# Side-chain changes in a minibinder against RadC

The starting design is a 94-residue minibinder that lies against the DNA repair protein RadC from Flavobacteriaceae, mainly through its first helix. The target sequence may represent a single domain of the protein.

Target: MNLPSNELLGSSQIEIHYKRPPLSESEHITCAENVDTLLRKYINHNQLDFRECFWVILLTNANRVLAVSETSQGTSRGVLTNTKYIFQLALLTNASAIIVAHNHPSGNLNFSERDISETKKIKRLATLMDISLLDHIVITSESFVSMAEENEL

Starting design: KKKKKKKDDDDDDDDDDDEEEDLEIIIEVLIDALVEAFFNGDDDAEIILRKLMKLNPKHLDKFIKRGAKRGDGEDGKEFVEYIIEFFKKAKKSN

Here is the predicted structure of the unmutated complex.
């Protein structure tokens, strides 16, 4: 399998924070806590209180991490502005599954109606492309919540 | 008398608009990814193309032409020929 290099050609700049290392074991996701731990390696703590950011985690069919990318560049709406970018990245990395995440600068762990509706949209789009949306994680500076664990996915 | 426009069929109305928008988003993403994979010589191009063909999108020729413009001259022609040949093989594989 040829993984794309750090240079994905597309309509906008793509920033990849993590690539599957060729020499070491790729990270394996088995639960939402694994995702939270993984993301916090790339998200510096203080950013979580200042602006809403959106991330996608790209996975193999064995739930091993291919890449982690922040997809909310200059967003005024977060999830809506990044949908094409998420799937461009998923297709170009040949991902079989994705996990999406965003933060609430307010510290609120409740899912908004917008969070839920955007997740349903991402799930519909993923299904049409034979890509599985495994979870949507909401992160604050102090905690996280999983839509899958809360039966909101 | 005010009728509540109660759309307890909200899924139907929302689904119609969302389906068209969803398909447009997906087609654009698939075409962009297909172009990238093809010009990089990536075997994943066929996988992406199969996804596109199963959607059977309207105006597919228009999207293919946009993708071809990304290739300079000869490369754009090769992209179009690749799509045409794949489509012919897909029809015969039924």

Along helix 1, binder I26, V29, L30 and A33 cover a largely hydrophobic patch comprising target F87, L91, L92, L125, L128 and M129. Binder D22 and E28 form salt bridges with target R124 and K84, respectively, and binder E36 rests against target L9 and L92. From helix 2, D44 meets target N94, while K51 lies across target L91 and hydrogen-bonds to the backbone of M129.

All structures and binding effects here are predictions from computer-generated interfaces, not measurements. Changes refer to binder residues, and each mutant is built from and compared with the reference, the best design up to that point.

## D22->E and K51->I

With D22->E and K51->I present, the binder's predicted hold on the target loosens greatly. No reliable bound arrangement emerges. Glutamate keeps the charge that pairs with target R124 but lengthens its reach, while isoleucine cannot donate lysine's hydrogen bond to the target M129 backbone. Either could be responsible.

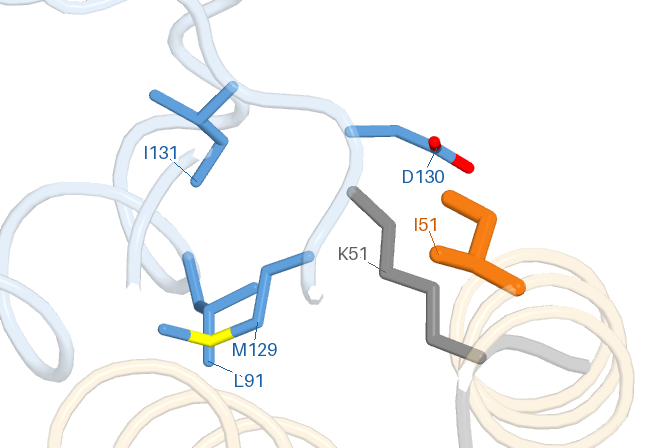
K51->I, overlaid on the reference pose near target L91, M129 and D130, with the old side chain gray, the new one orange and target residues blue. Each close-up shows one of several predicted models, with close polar atoms joined by dashes; the text goes by what most predictions agree on, which may be fewer bonds.

## E28->N, D44->P and K51->E

Modeling suggests that, upon E28->N, D44->P and K51->E, the binder loses much of its affinity. Its placement becomes uncertain. Asparagine lacks the charge for the salt bridge to target K84, proline may distort helix 2 beside target N94, and glutamate puts an acid where lysine met the target backbone. Their effects cannot be separated.

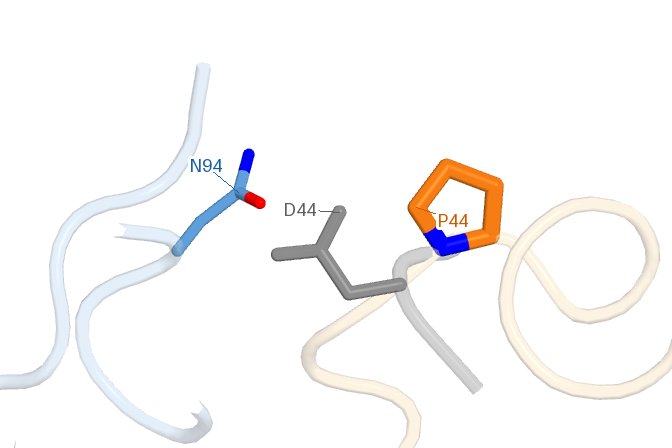
D44->P, overlaid on the reference pose beside target N94.

## E36->K and K51->Q

Predicted binding after E36->K and K51->Q is far weaker. Again, the model cannot settle on a complex. The first change reverses a charge beside target L9 and L92. The second retains a hydrogen-bond donor, but a shorter, neutral one that may not reach the backbone of target M129.

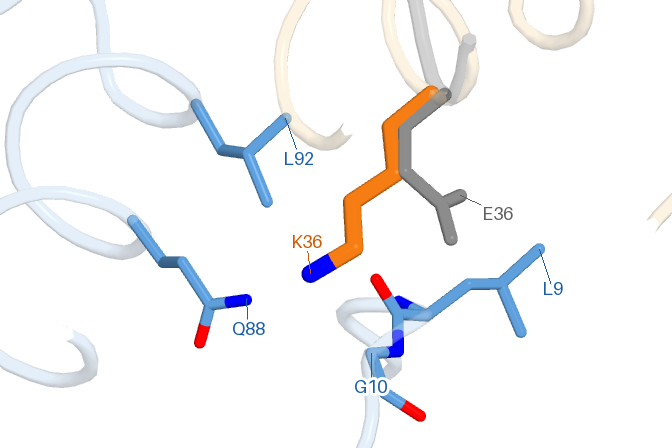
E36->K, overlaid on the reference pose near target L9, Q88 and L92.

## K51->F and R70->Y

The mutant carrying K51->F and R70->Y has much lower computed affinity than the reference. It has no dependable docking position. R70, in helix 3, makes no lasting target contact, so suspicion falls on the lost lysine hydrogen bond. Every replacement of K51 so far accompanies a large loss, although none is tested alone.

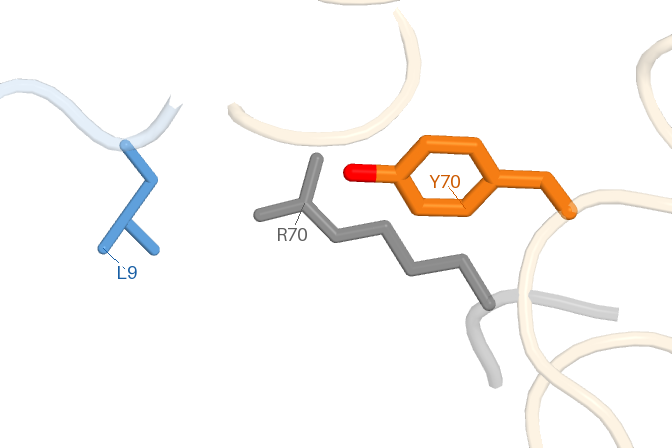
R70->Y, overlaid on the reference pose near target L9.

## I25->G

Provided I25->G is present, the binder's grip is expected to slacken sharply. I25 only grazes target T83, K84, K121 and L125, yet without it no convincing complex forms. Such light contacts hardly explain the loss; glycine's flexibility may destabilize helix 1. The starting design remains the reference.

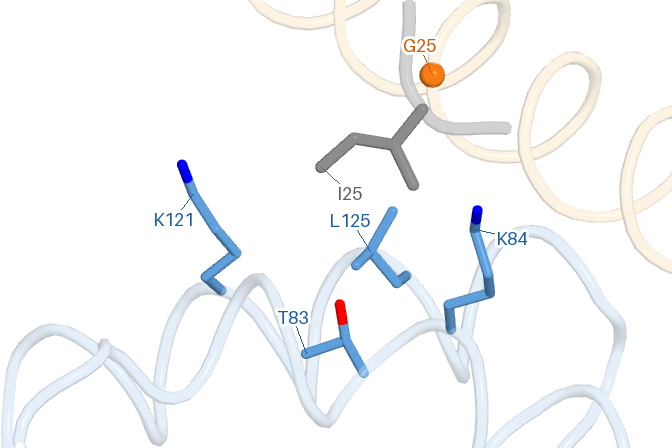
I25->G beside target T83, K84, K121 and L125.

## I26->A

Modeling suggests that, upon I26->A, the binder gains a great deal of affinity. Alanine keeps isoleucine's contacts with target L128 and M129 but gives up L125, against which binder I25 now settles. Binder E36 reaches target L8, and K51 adds a hydrogen bond to the backbone of target D130. The smaller, helix-favoring residue probably lets the binder seat more snugly. This mutant becomes the reference.

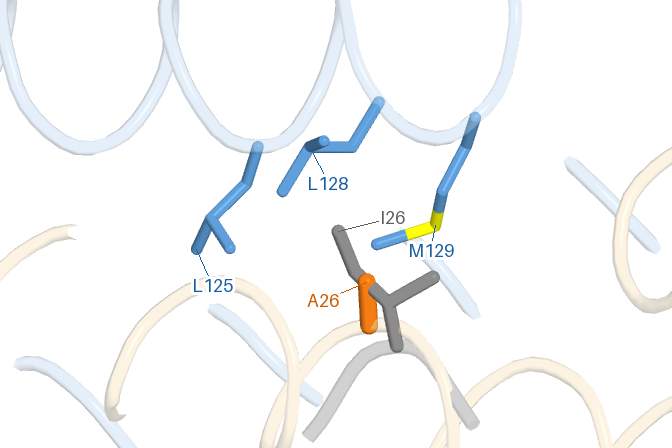
I26->A beside target L125, L128 and M129.

## V29->I

Predicted binding after V29->I is about the same. Valine touches target K84, F87 and Q88; isoleucine retains K84 and F87, reaches M129, and hydrogen-bonds to Q88 through its own backbone. However, the salt bridge from binder E28 to target K84 disappears, as does the contact of binder E36 with target L8. Gains and losses seem to cancel, and V29 stays.

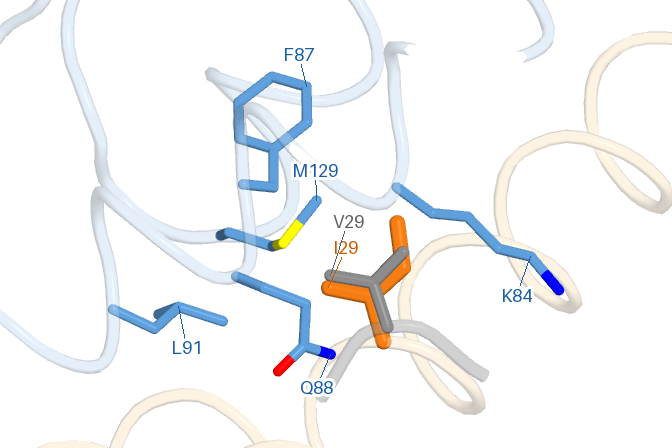
V29->I among target K84, F87, Q88 and M129.

## V29->H and R70->V

For the mutant with V29->H and R70->V, computed affinity falls far below the reference. No trustworthy pose is found. Histidine's polar ring plausibly fits poorly beside target F87, where valine and isoleucine both sit comfortably. R70 only brushes target L8, but its replacement may also contribute.

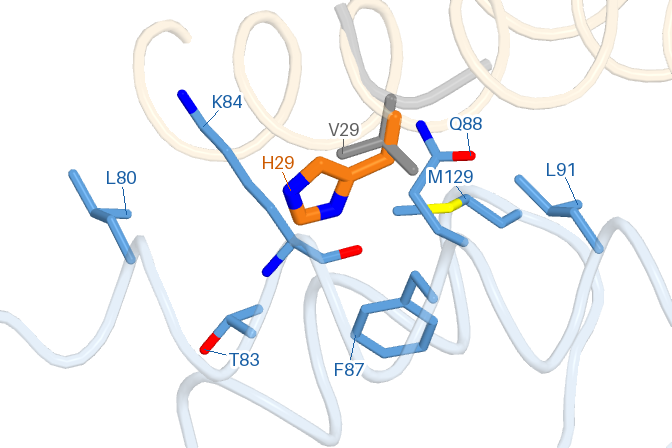
V29->H, overlaid on the reference pose near target K84, F87 and Q88.

## E21->R

With E21->R present, the predicted hold is essentially unchanged. Glutamate makes only glancing contact with target K121, and arginine finds no steady partner, while binder K51 gains side-chain contact with target M129. Charge apparently matters little at this edge of helix 1. The change is not retained.

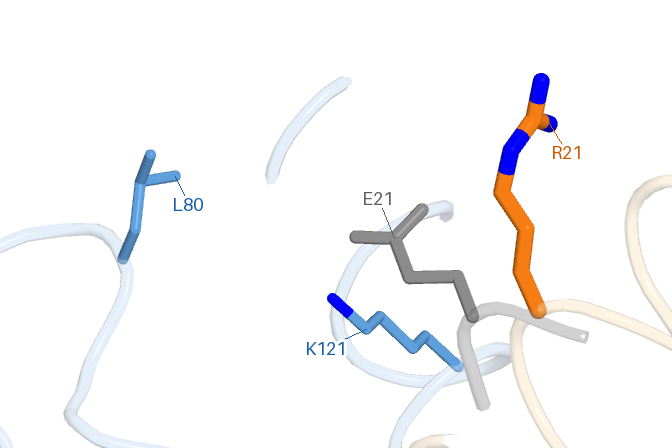
E21->R near target L80 and K121.

## D42->N and D72->F

Modeling suggests that, upon D42->N and D72->F, the binder gains affinity. In the loop after helix 1, aspartate scarcely reaches target L92, whereas asparagine, whose amide can act as a donor, hydrogen-bonds to its backbone. Position 72, in helix 3, makes no steady contact before or after. Binder V29 loses touch with target Q88, and E36 with target L8. The new bond is a plausible cause of the gain, but is not isolated. Both changes enter the reference.

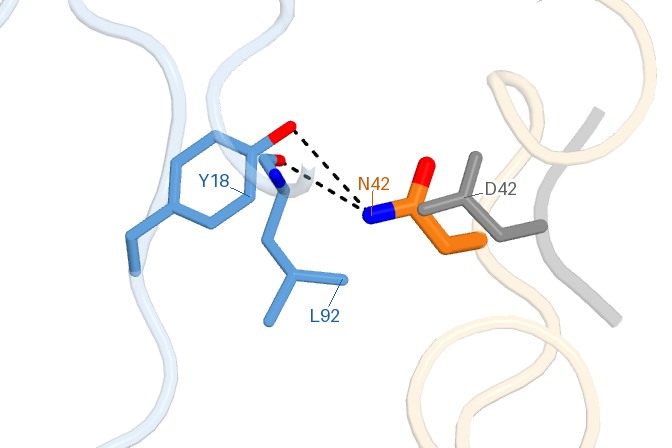
D42->N near target Y18 and L92.

## D32->Q, G71->L and F79->Y

Predicted binding after D32->Q, G71->L and F79->Y is stronger. Glutamine rests against target Q88, which aspartate only skimmed, and leucine brings position 71 into light contact with target L8. In helix 4, where phenylalanine had no stable partner, tyrosine lies along target M1, N2, L3 and P4 and hydrogen-bonds to the N2 backbone. A ring bearing a hydroxyl suits this mix of nonpolar side chains and exposed backbone.

Elsewhere, binder L23 meets target L128, F39 meets target L3, and E36 hydrogen-bonds to target Q88. The credit cannot be divided among the changes, and all are carried forward.

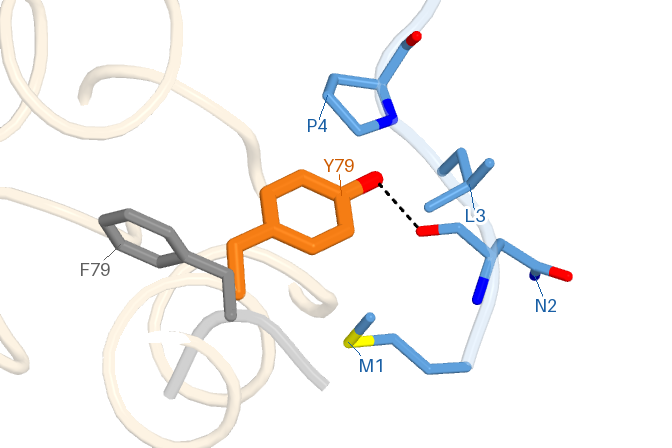
F79->Y beside target M1, N2, L3 and P4, with the earlier binder overlaid on the new pose.

## D22->I, V29->T and L55->E

The mutant combining D22->I, V29->T and L55->E has far lower computed affinity than the reference. The binder adopts a different pose, with none of these positions in steady contact. Isoleucine cannot form the salt bridge to target R124, threonine brings a hydroxyl to target F87 and M129, and glutamate replaces a leucine that lay against target L128. Each is a plausible mismatch.

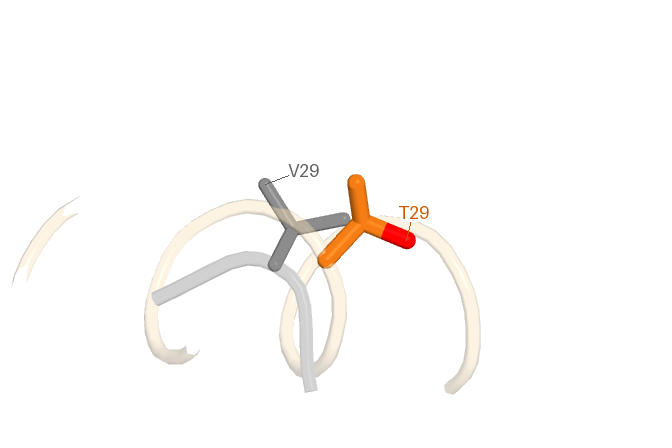
V29->T, with the earlier binder overlaid on the new pose and no target residue close enough to draw.

## E36->I and D75->E

Provided E36->I and D75->E are present, the binder's hold is expected to stay much as it is. Isoleucine keeps the contact with target L92 but loses the hydrogen bond to Q88. In helix 4, the longer glutamate hydrogen-bonds to target N2, where aspartate had no steady contact. Binder F39 gains target L9, while Y79 no longer lies against N2. The exchanges appear to balance, and neither change is kept.

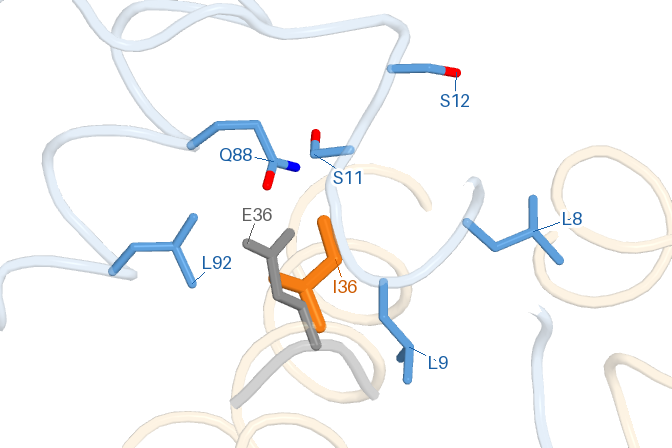
E36->I near target L9, Q88 and L92.

## Q32->N

Modeling suggests that, upon Q32->N, the binder retains its affinity. The shorter amide still rests against target Q88 and now hydrogen-bonds to it. A bond at a polar site may simply replace one to water, which could explain the lack of gain. Q32 stays.

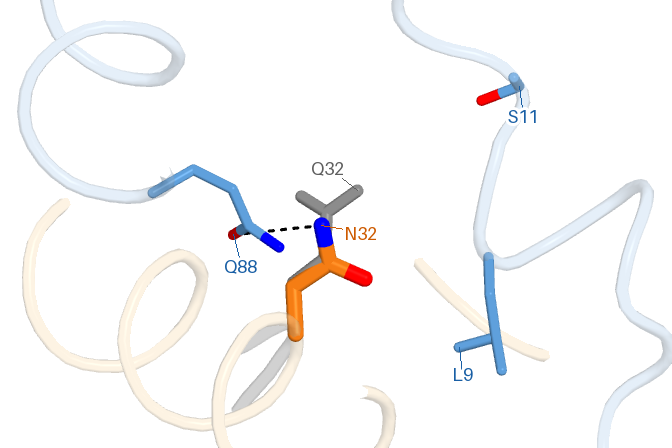
Q32->N near target L9, S11 and Q88.

## I48->F and L71->E

Predicted binding after I48->F and L71->E is far weaker. The model gives no credible bound pose. I48, in helix 2, sits against target L91, where a rigid ring may cause crowding, and glutamate puts a charge where leucine brushed target L8. Either change could account for the loss.

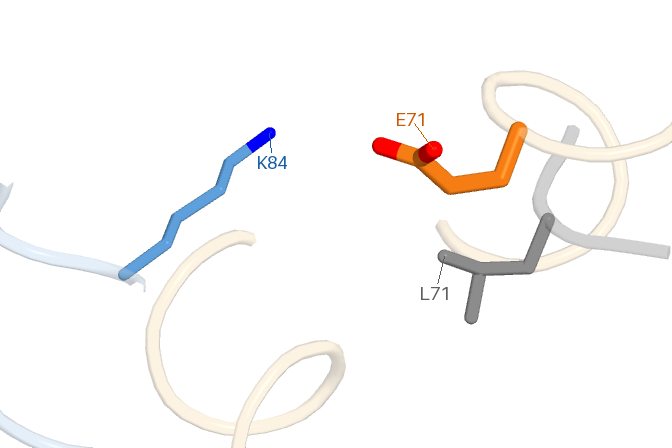
L71->E, overlaid on the reference pose with target K84 shown.

## What the target asks of a binder

The best design carries I26->A, D32->Q, D42->N, G71->L, D72->F and F79->Y. Its modeled interface is confident, and its predicted binding far exceeds that of the start.

Final design: KKKKKKKDDDDDDDDDDDEEEDLEIAIEVLIQALVEAFFNGNDDAEIILRKLMKLNPKHLDKFIKRGAKRLFGEDGKEYVEYIIEFFKKAKKSN

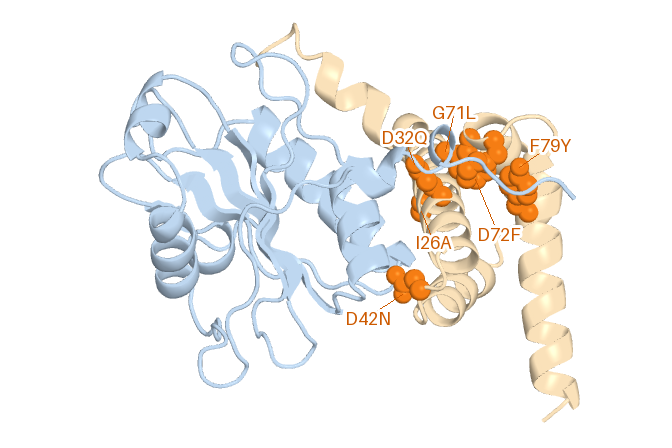
The final complex, with the target pale blue, the binder pale orange and side chains that differ from the start as orange spheres.

The predictions favor a nonpolar face over target F87, L91, L92, L125, L128 and M129, supplied by binder L23, I25, A26, V29, L30, A33, I48 and L55. Fit appears to matter more than bulk: alanine is much preferred to isoleucine at position 26, while position 29 accepts valine or isoleucine.

Around this face, the favored design keeps acids at binder 22 and 28 for target R124 and K84, and an amide at 32 for target Q88. Binder N42 and K51 hydrogen-bond to the target backbone at L92 and at M129 and D130, respectively. Aromatic binder residues extend the interface, with F39, Y79 and Y82 against the target's N-terminal residues and F72 against target L8.

The predictions argue against glycine at binder position 25. Less certainly, because these changes occur only in combination, they disfavor replacing D22 or K51, polar residues at 29 or 55, an aromatic ring at 48, proline at 44 and charge at 71.